An isoleucine on one strand of the target, an mRNA interferase, was touched by all three complementarity-determining regions (CDRs) of the starting nanobody. All structures were computed, and every shift in binding described here was a prediction, with nothing measured.

Target sequence: MIGEYKRYDVVLIDFGENTIGSEQDGIRPAIIIQNDKGNIFSSTTIAMPITSNIKHLNQPTHALLKKSKENGLPYNSMILAECLRQVSEKRIIKKMGAIKNKEMREKIKEIYLANFEG

Starting nanobody: QVQLVESGGGLVQAGDSLRVSCAGSGFTFSKSVMGWFRQAPGKEREFVASILRKGVTSYADSVRGRFTISRDNAESMMYLQMNSLKPEDTAVYYCAAITPDYVGGTGGNYYDYWGQGTQVTVSS

Predicted structure:
């Protein structure tokens, strides 16, 4: 992906195929978490899905993400770090916005590490 | 002005095939995600199939293997080939689009524009 998408971009992705993990299929927003060197040199990236179904917010791999003009989300939502997935750039429909807030970026890093450490 | 116009609906027998079409105008068709939805009487509108600008397709489980979505970017047309039709496929079929210049959010499906629908009726 030649510089089109960067880490912390909020994108709309077609997760598509529902034969393996129907919970995360369909068209939904996600956060790009792959580092920007990887985003430049690969036709794939790594993204954390976002859901408007806010359940189990106290789970260490979940984080609240309030809708804002900056992130482009239509609903207050939850990030699912445990559901991170490699996706082809061909599945990215459009950029909705980005996460620019430092505290939210740190939280995204925290839920990523919580998934790794657990 | 964005317009999506479906055509090709009708009455068919169970087991028959039918192709519905969607003509798009007023937007950059080739850069858009195109999709089919359907709504049976008394039910919520449900996803049927989608096709991304680069040709990646997705299908609802209920139609996988029987329905094929396709697009012709040169003609600004999307198609849904429906084979082995069942009475349960009876619905109004809607064409929908996600465009790259969309500026606001919508419901959970994120589709920006919708057609008026075409009726498909499958008798047993």

Residues are numbered sequentially along each chain, without an antibody numbering scheme, and all mutations were in the nanobody. That isoleucine, Ile93, lay among the target's Leu12, Ile27 and Pro29 as a nonpolar contact for CDR3. CDR2 hydrogen-bonded to target Asp14, and CDR3 formed a salt bridge with target Lys94. Each design was compared with the parent sequence, the best one up to that point.

The design p.Ser58Arg+p.Gly107Pro was expected to reduce affinity. Ser58 in CDR2 had hydrogen-bonded to target Asp14, while Gly107 in CDR3 had grazed target Tyr75. The variant could not be placed reliably. Proline may have restricted a loop that needed glycine's freedom, but the two mutations were not separated.

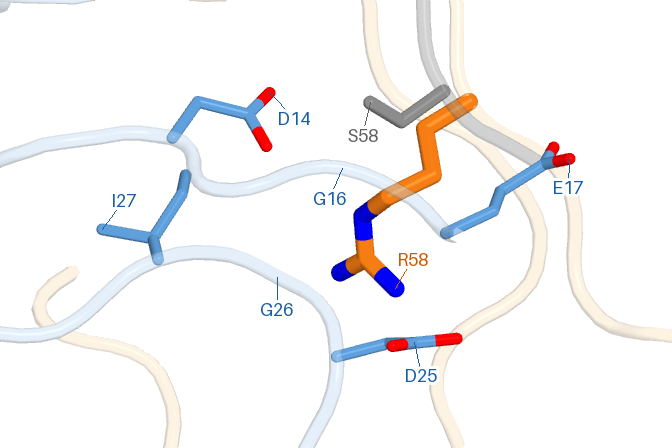
The p.Ser58Arg site near target Asp14, Gly16 and Glu17, with the old side chain gray, the new one orange and target residues blue. Dashes in these pictures mark polar contacts in a single prediction; the description keeps to bonds found in a majority of the models.

With p.Val33Ser+p.Tyr110Trp, the complex was predicted to be stabilized, and this design became the parent sequence. Tryptophan in CDR3 kept tyrosine's contacts with target Leu12, Ile27, Pro29 and Pro74 and also reached Met96, so the larger ring plausibly covered more nonpolar surface. Serine in CDR1 only brushed target Ile93, against which valine had rested. Elsewhere, nanobody Arg53 gained a salt bridge to target Glu4 and a hydrogen bond to Tyr5, while nanobody Ile98 left target Ile27. Neither mutation could be credited alone.

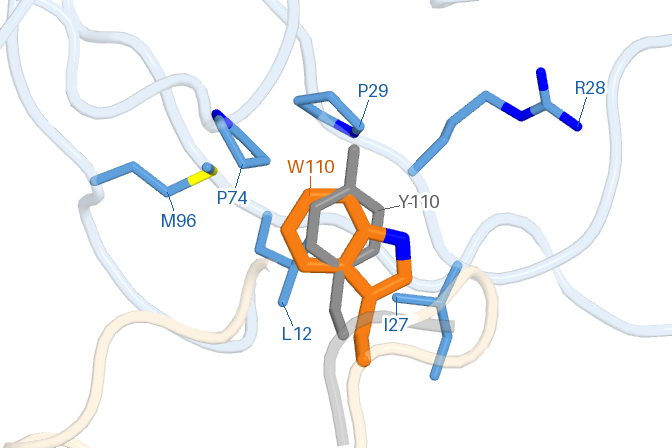
The p.Tyr110Trp mutation among target Leu12, Ile27, Pro29, Pro74 and Met96.

The mutation p.Arg53His was expected to enhance affinity and was carried forward. This CDR2 position gave up its bonds to target Glu4 and Tyr5, kept its hydrogen bond to the Ile93 backbone, and now also lay against Ile93. A compact ring able both to bond and to pack apparently offered more than a flexible arginine with an exposed salt bridge.

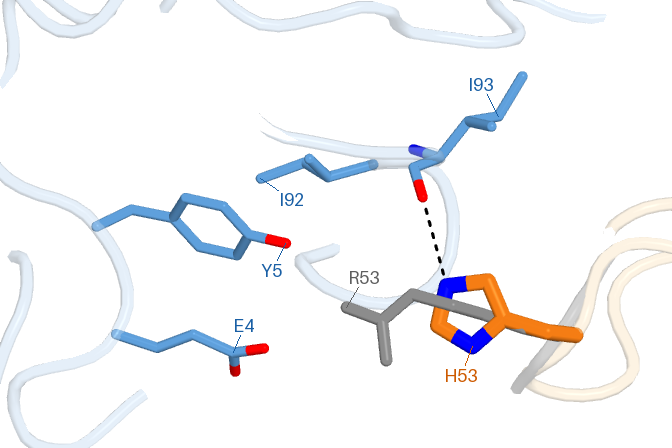
The p.Arg53His mutation beside target Glu4, Tyr5, Ile92 and Ile93.

For p.Tyr111Arg, the prediction was a strongly destabilized complex. The CDR3 tyrosine had rested on target Ile27, and no dependable binding arrangement emerged without it. A charged group was probably a poor substitute for an aromatic face against this hydrocarbon side chain.

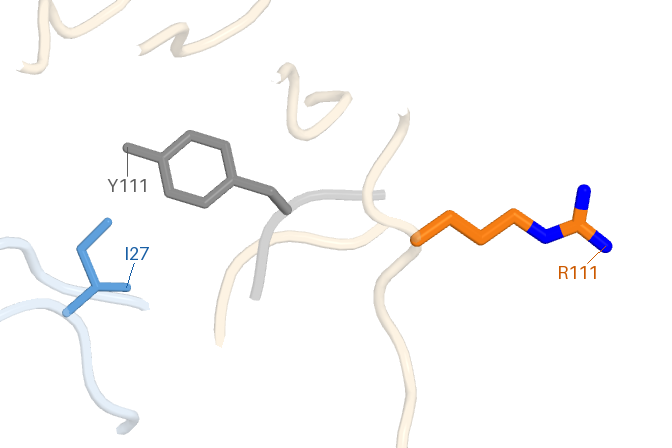
The p.Tyr111Arg variant overlaid on the parent pose, near target Ile27.

The pair p.Tyr59Arg+p.Pro100Trp was expected to hurt considerably. Position 59 in CDR2 skimmed target Glu17 both before and after. In CDR3, Pro100 had lightly touched target Lys94, whereas tryptophan brushed Glu4 and Ile93. Nanobody His53 lost its hydrogen bond to the Ile93 backbone, suggesting that the bulky ring may have disturbed its neighbors, although the arginine could have contributed.

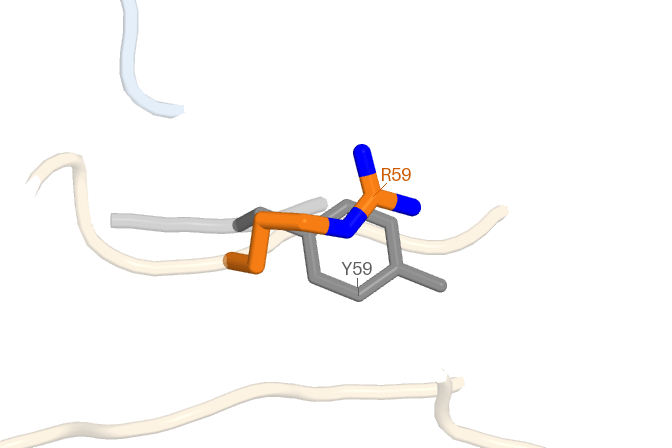
The p.Tyr59Arg site, with no target residue near enough to be drawn.

Predicted affinity was essentially unchanged by p.Ser50Gly+p.Thr106Lys, and the parent sequence was retained. Ser50 in CDR2 had by then only a faint contact with target Asp14, and glycine had no steady one. Lysine in CDR3 grazed target Tyr75 as threonine had, while nanobody Gly107 gained a backbone hydrogen bond to it. Both side chains appeared peripheral.

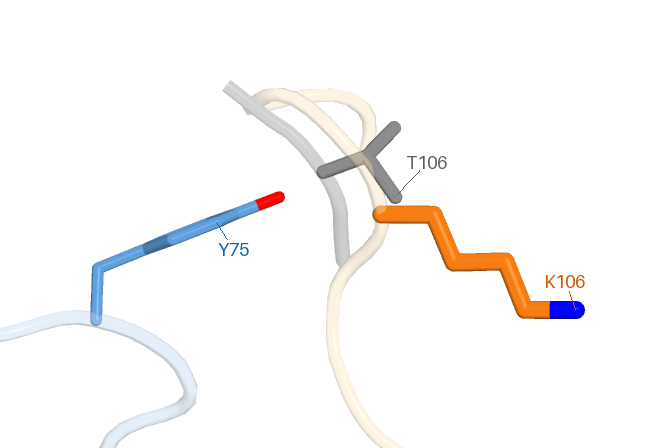
The p.Thr106Lys mutation next to target Tyr75.

On its own, p.Pro100Asp was expected to reduce affinity sharply. Proline had made only slight contact with target Lys94, yet the aspartate variant had no trustworthy pose, despite offering that lysine an opposite charge. The contacts did not explain the size of the loss.

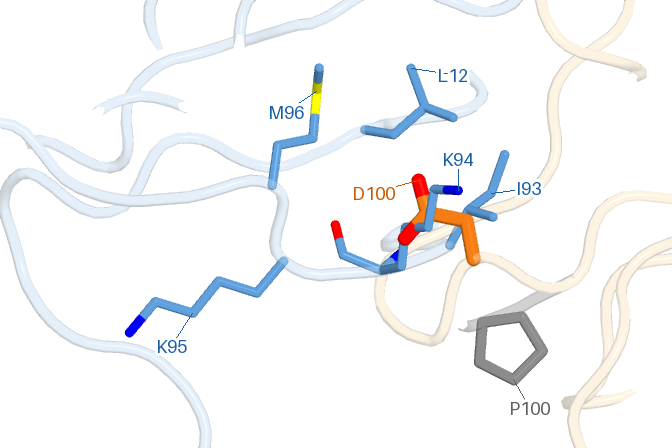
The p.Pro100Asp variant overlaid on the parent pose, near target Ile93, Lys94 and Lys95.

The mutation p.Ile98Tyr was predicted to destabilize the complex severely. This CDR3 isoleucine had sat against target Ile93, and the tyrosine variant could not be positioned with confidence. The spot seemed to require a close aliphatic fit, which a long, flat ring would not reproduce.

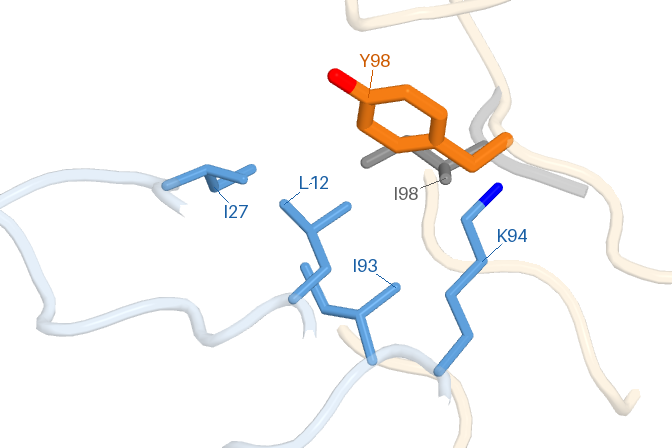
The p.Ile98Tyr variant overlaid on the parent pose, among target Leu12, Ile27, Ile93 and Lys94.

Combining p.Lys54His+p.Thr99Ile was expected to hurt greatly. Lys54 in CDR2 had formed a salt bridge with target Glu4 and lain along Lys90, while the backbone of Thr99 in CDR3 had hydrogen-bonded to target Lys94. The new pose was uncertain. A shorter, mostly neutral histidine would struggle to keep the salt bridge, and isoleucine might have shifted the loop, but their shares were unresolved.

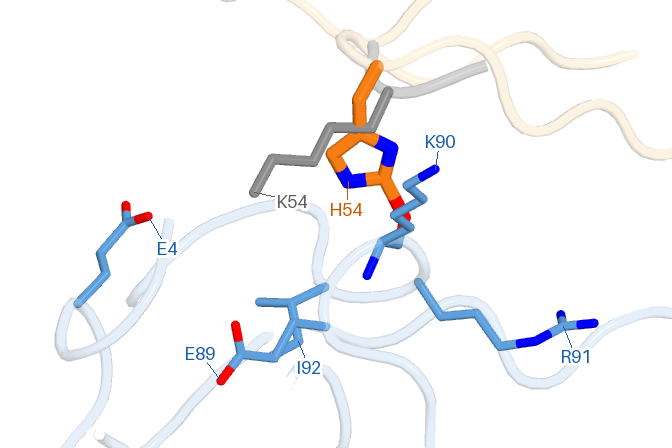
The p.Lys54His site near target Glu4, Glu89 and Lys90.

The conservative p.Thr106Ser was expected to make little difference and was not adopted. Serine, like threonine, just reached target Tyr75, and the backbone hydrogen bond from nanobody Gly107 to that residue appeared again. Together with the lysine design, this suggested a tolerant position.

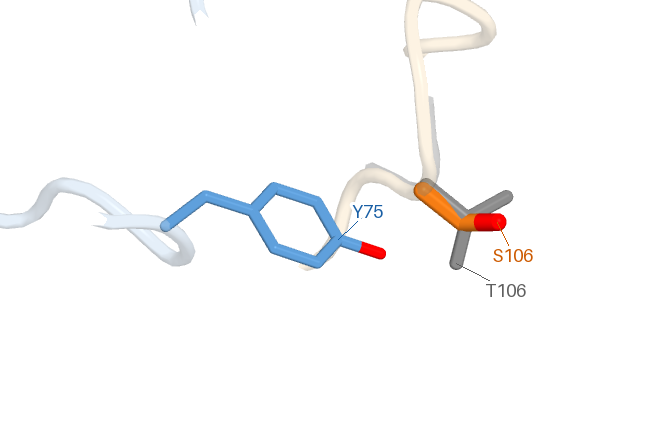
The p.Thr106Ser mutation next to target Tyr75.

The design p.Pro100Gly+p.Gly104Arg was expected to reduce affinity substantially. Gly100 kept the slight contact with target Lys94, while Arg104 lost glycine's glancing contact with target Pro74. Nanobody Trp110 even gained a hydrogen bond to the target's Ile27 backbone. These small shifts did not account for the outcome, though exchanging proline and glycine residues could have altered the preferred shape of CDR3.

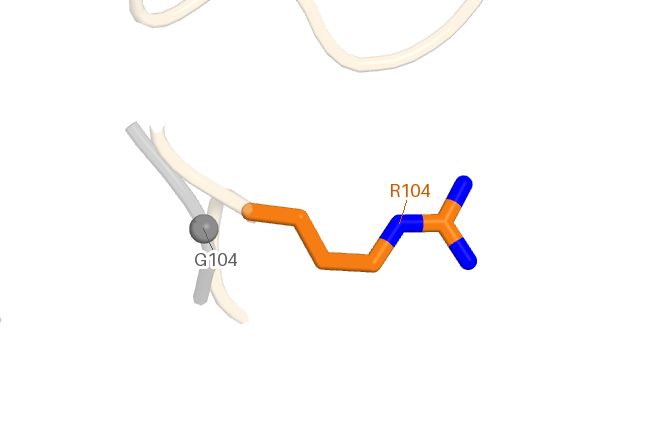
The p.Gly104Arg site, with no target residue within drawing range.

The design p.Ser58Arg+p.Tyr102Gly was expected to help, and it became the parent sequence. Ser58 had been making only light contact with target Asp14, Gly16 and Glu17. Arginine formed a salt bridge with Asp14 and lay against the other two, a natural match for an acidic patch. Gly102 in CDR3 preserved tyrosine's backbone hydrogen bond to target Lys94. In the framework, Arg64 gained a salt bridge to target Glu17 as Phe47 lost contact with it, and His53 in CDR2 added a hydrogen bond to the target's Ile92 backbone. Arg58 had fared differently alongside Pro107, so either its partner mutation or the parent background evidently mattered.

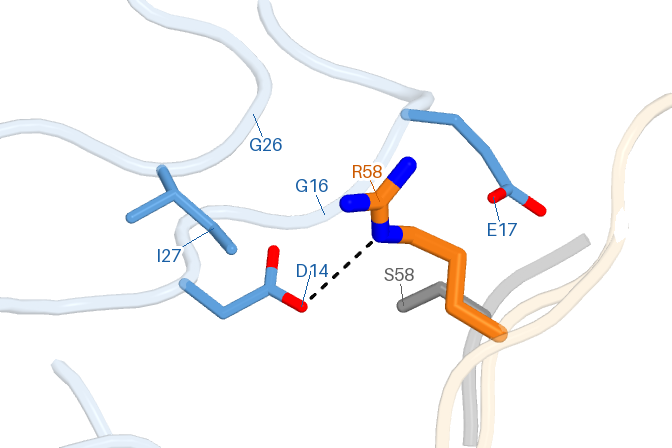
The p.Ser58Arg mutation beside target Asp14, Gly16 and Glu17.

Introducing p.Pro100Glu left predicted stability about the same, and the parent sequence stood. Glutamate touched target Lys94 as lightly as proline did, with no salt bridge. Proline was therefore dispensable in this background. The contrast with aspartate might reflect side-chain length or the newer parent, and the contacts did not settle it.

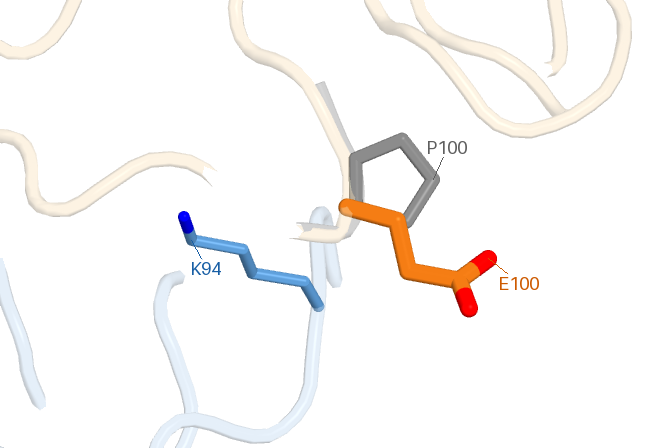
The p.Pro100Glu mutation near target Lys94.

A large loss of affinity was predicted for p.Ser33Pro+p.Ile98Gly. Ser33 had only skirted target Ile93, but Ile98 had nestled against both Ile93 and Lys94. No reliable pose was obtained. Glycine would leave a gap there, consistent with the close fit inferred from the tyrosine design, though proline could also have distorted CDR1.

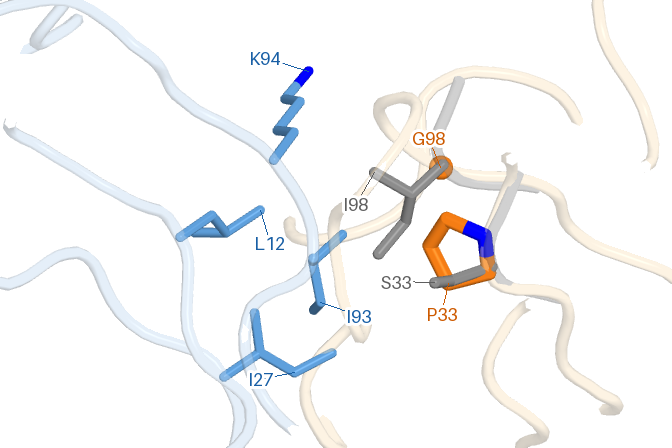
The p.Ser33Pro+p.Ile98Gly variant overlaid on the parent pose, near target Ile93 and Lys94.

By itself, p.Lys54Gly was expected to hurt. The salt bridge to target Glu4 and the packing on Lys90 both vanished, leaving no persistent contact. Lysine presumably served twice, through its charged tip and its hydrocarbon stem.

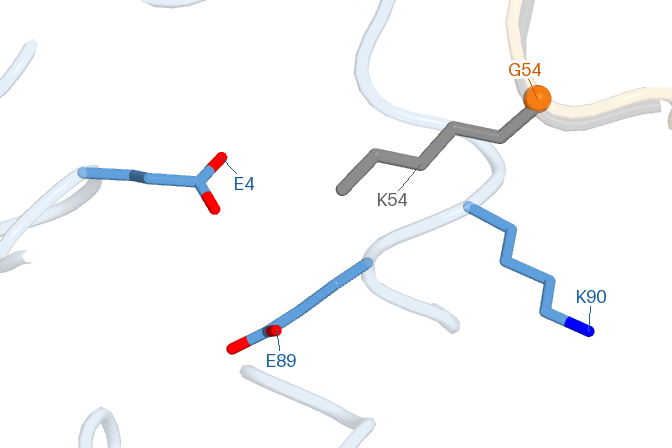
The p.Lys54Gly mutation near target Glu4, Glu89 and Lys90.

The pair p.His53Pro+p.Trp110Tyr was predicted to destabilize the complex. Proline lost histidine's hydrogen bonds to the backbone of target Ile92 and Ile93 and only grazed Ile93. Tyrosine kept tryptophan's other contacts but no longer reached target Met96. Either loss could have contributed.

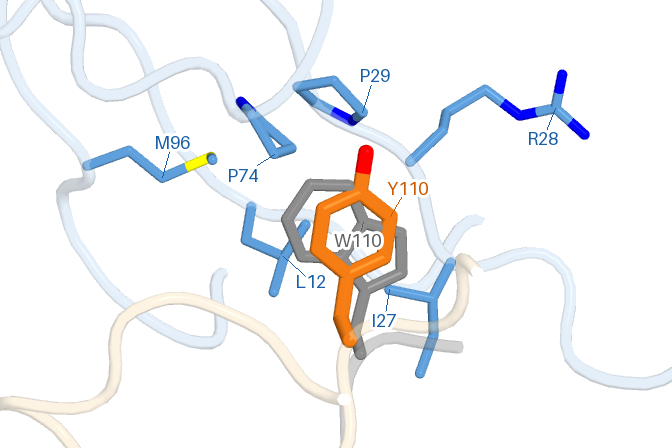
The p.Trp110Tyr mutation among target Leu12, Ile27, Pro29, Pro74 and Met96.

The best design overall carried p.Val33Ser+p.Arg53His+p.Ser58Arg+p.Tyr102Gly+p.Tyr110Trp. It was expected to have much higher affinity than the starting nanobody, although its modelled interface was only moderately certain.

Final nanobody: QVQLVESGGGLVQAGDSLRVSCAGSGFTFSKSSMGWFRQAPGKEREFVASILHKGVTRYADSVRGRFTISRDNAESMMYLQMNSLKPEDTAVYYCAAITPDGVGGTGGNWYDYWGQGTQVTVSS

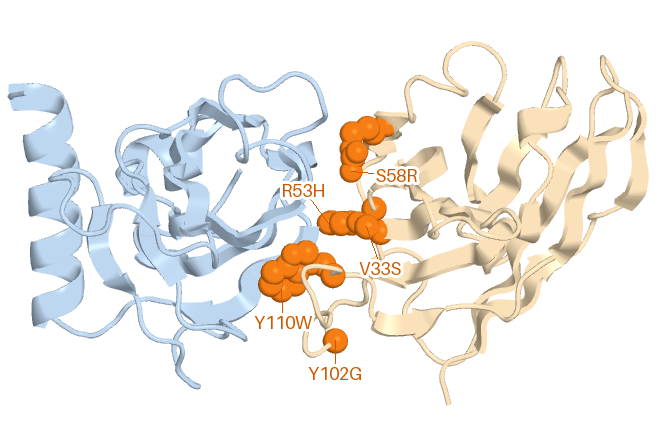
The final complex, with the target pale blue, the nanobody pale orange and side chains that differ from the start as orange spheres.

The predictions favored a binder that covered the target's nonpolar surface with well-fitted side chains: isoleucine at 98 against target Ile93, an aromatic ring at 111 against Ile27, and tryptophan at 110 spanning Leu12 to Met96, though that tryptophan was never changed alone. They favored histidine at 53, which both packed on target Ile93 and bonded to its backbone, and a CDR3 that kept backbone hydrogen bonds from positions 99 and 102 to target Lys94. Long, basic side chains suited the acidic residues, with binder Lys54 facing target Glu4 and, in the final background, Arg58 facing Asp14 and Arg64 facing Glu17. Binder Asp61 remained near that glutamate as a possible, untested source of repulsion.

The predictions disfavored arginine at 111, a much larger or smaller residue at 98, and loss of the lysine at 54. Every design that introduced proline into a CDR fared worse, always alongside another mutation. Position 106 tolerated change, whereas position 100 called for caution despite its slight contact with the target.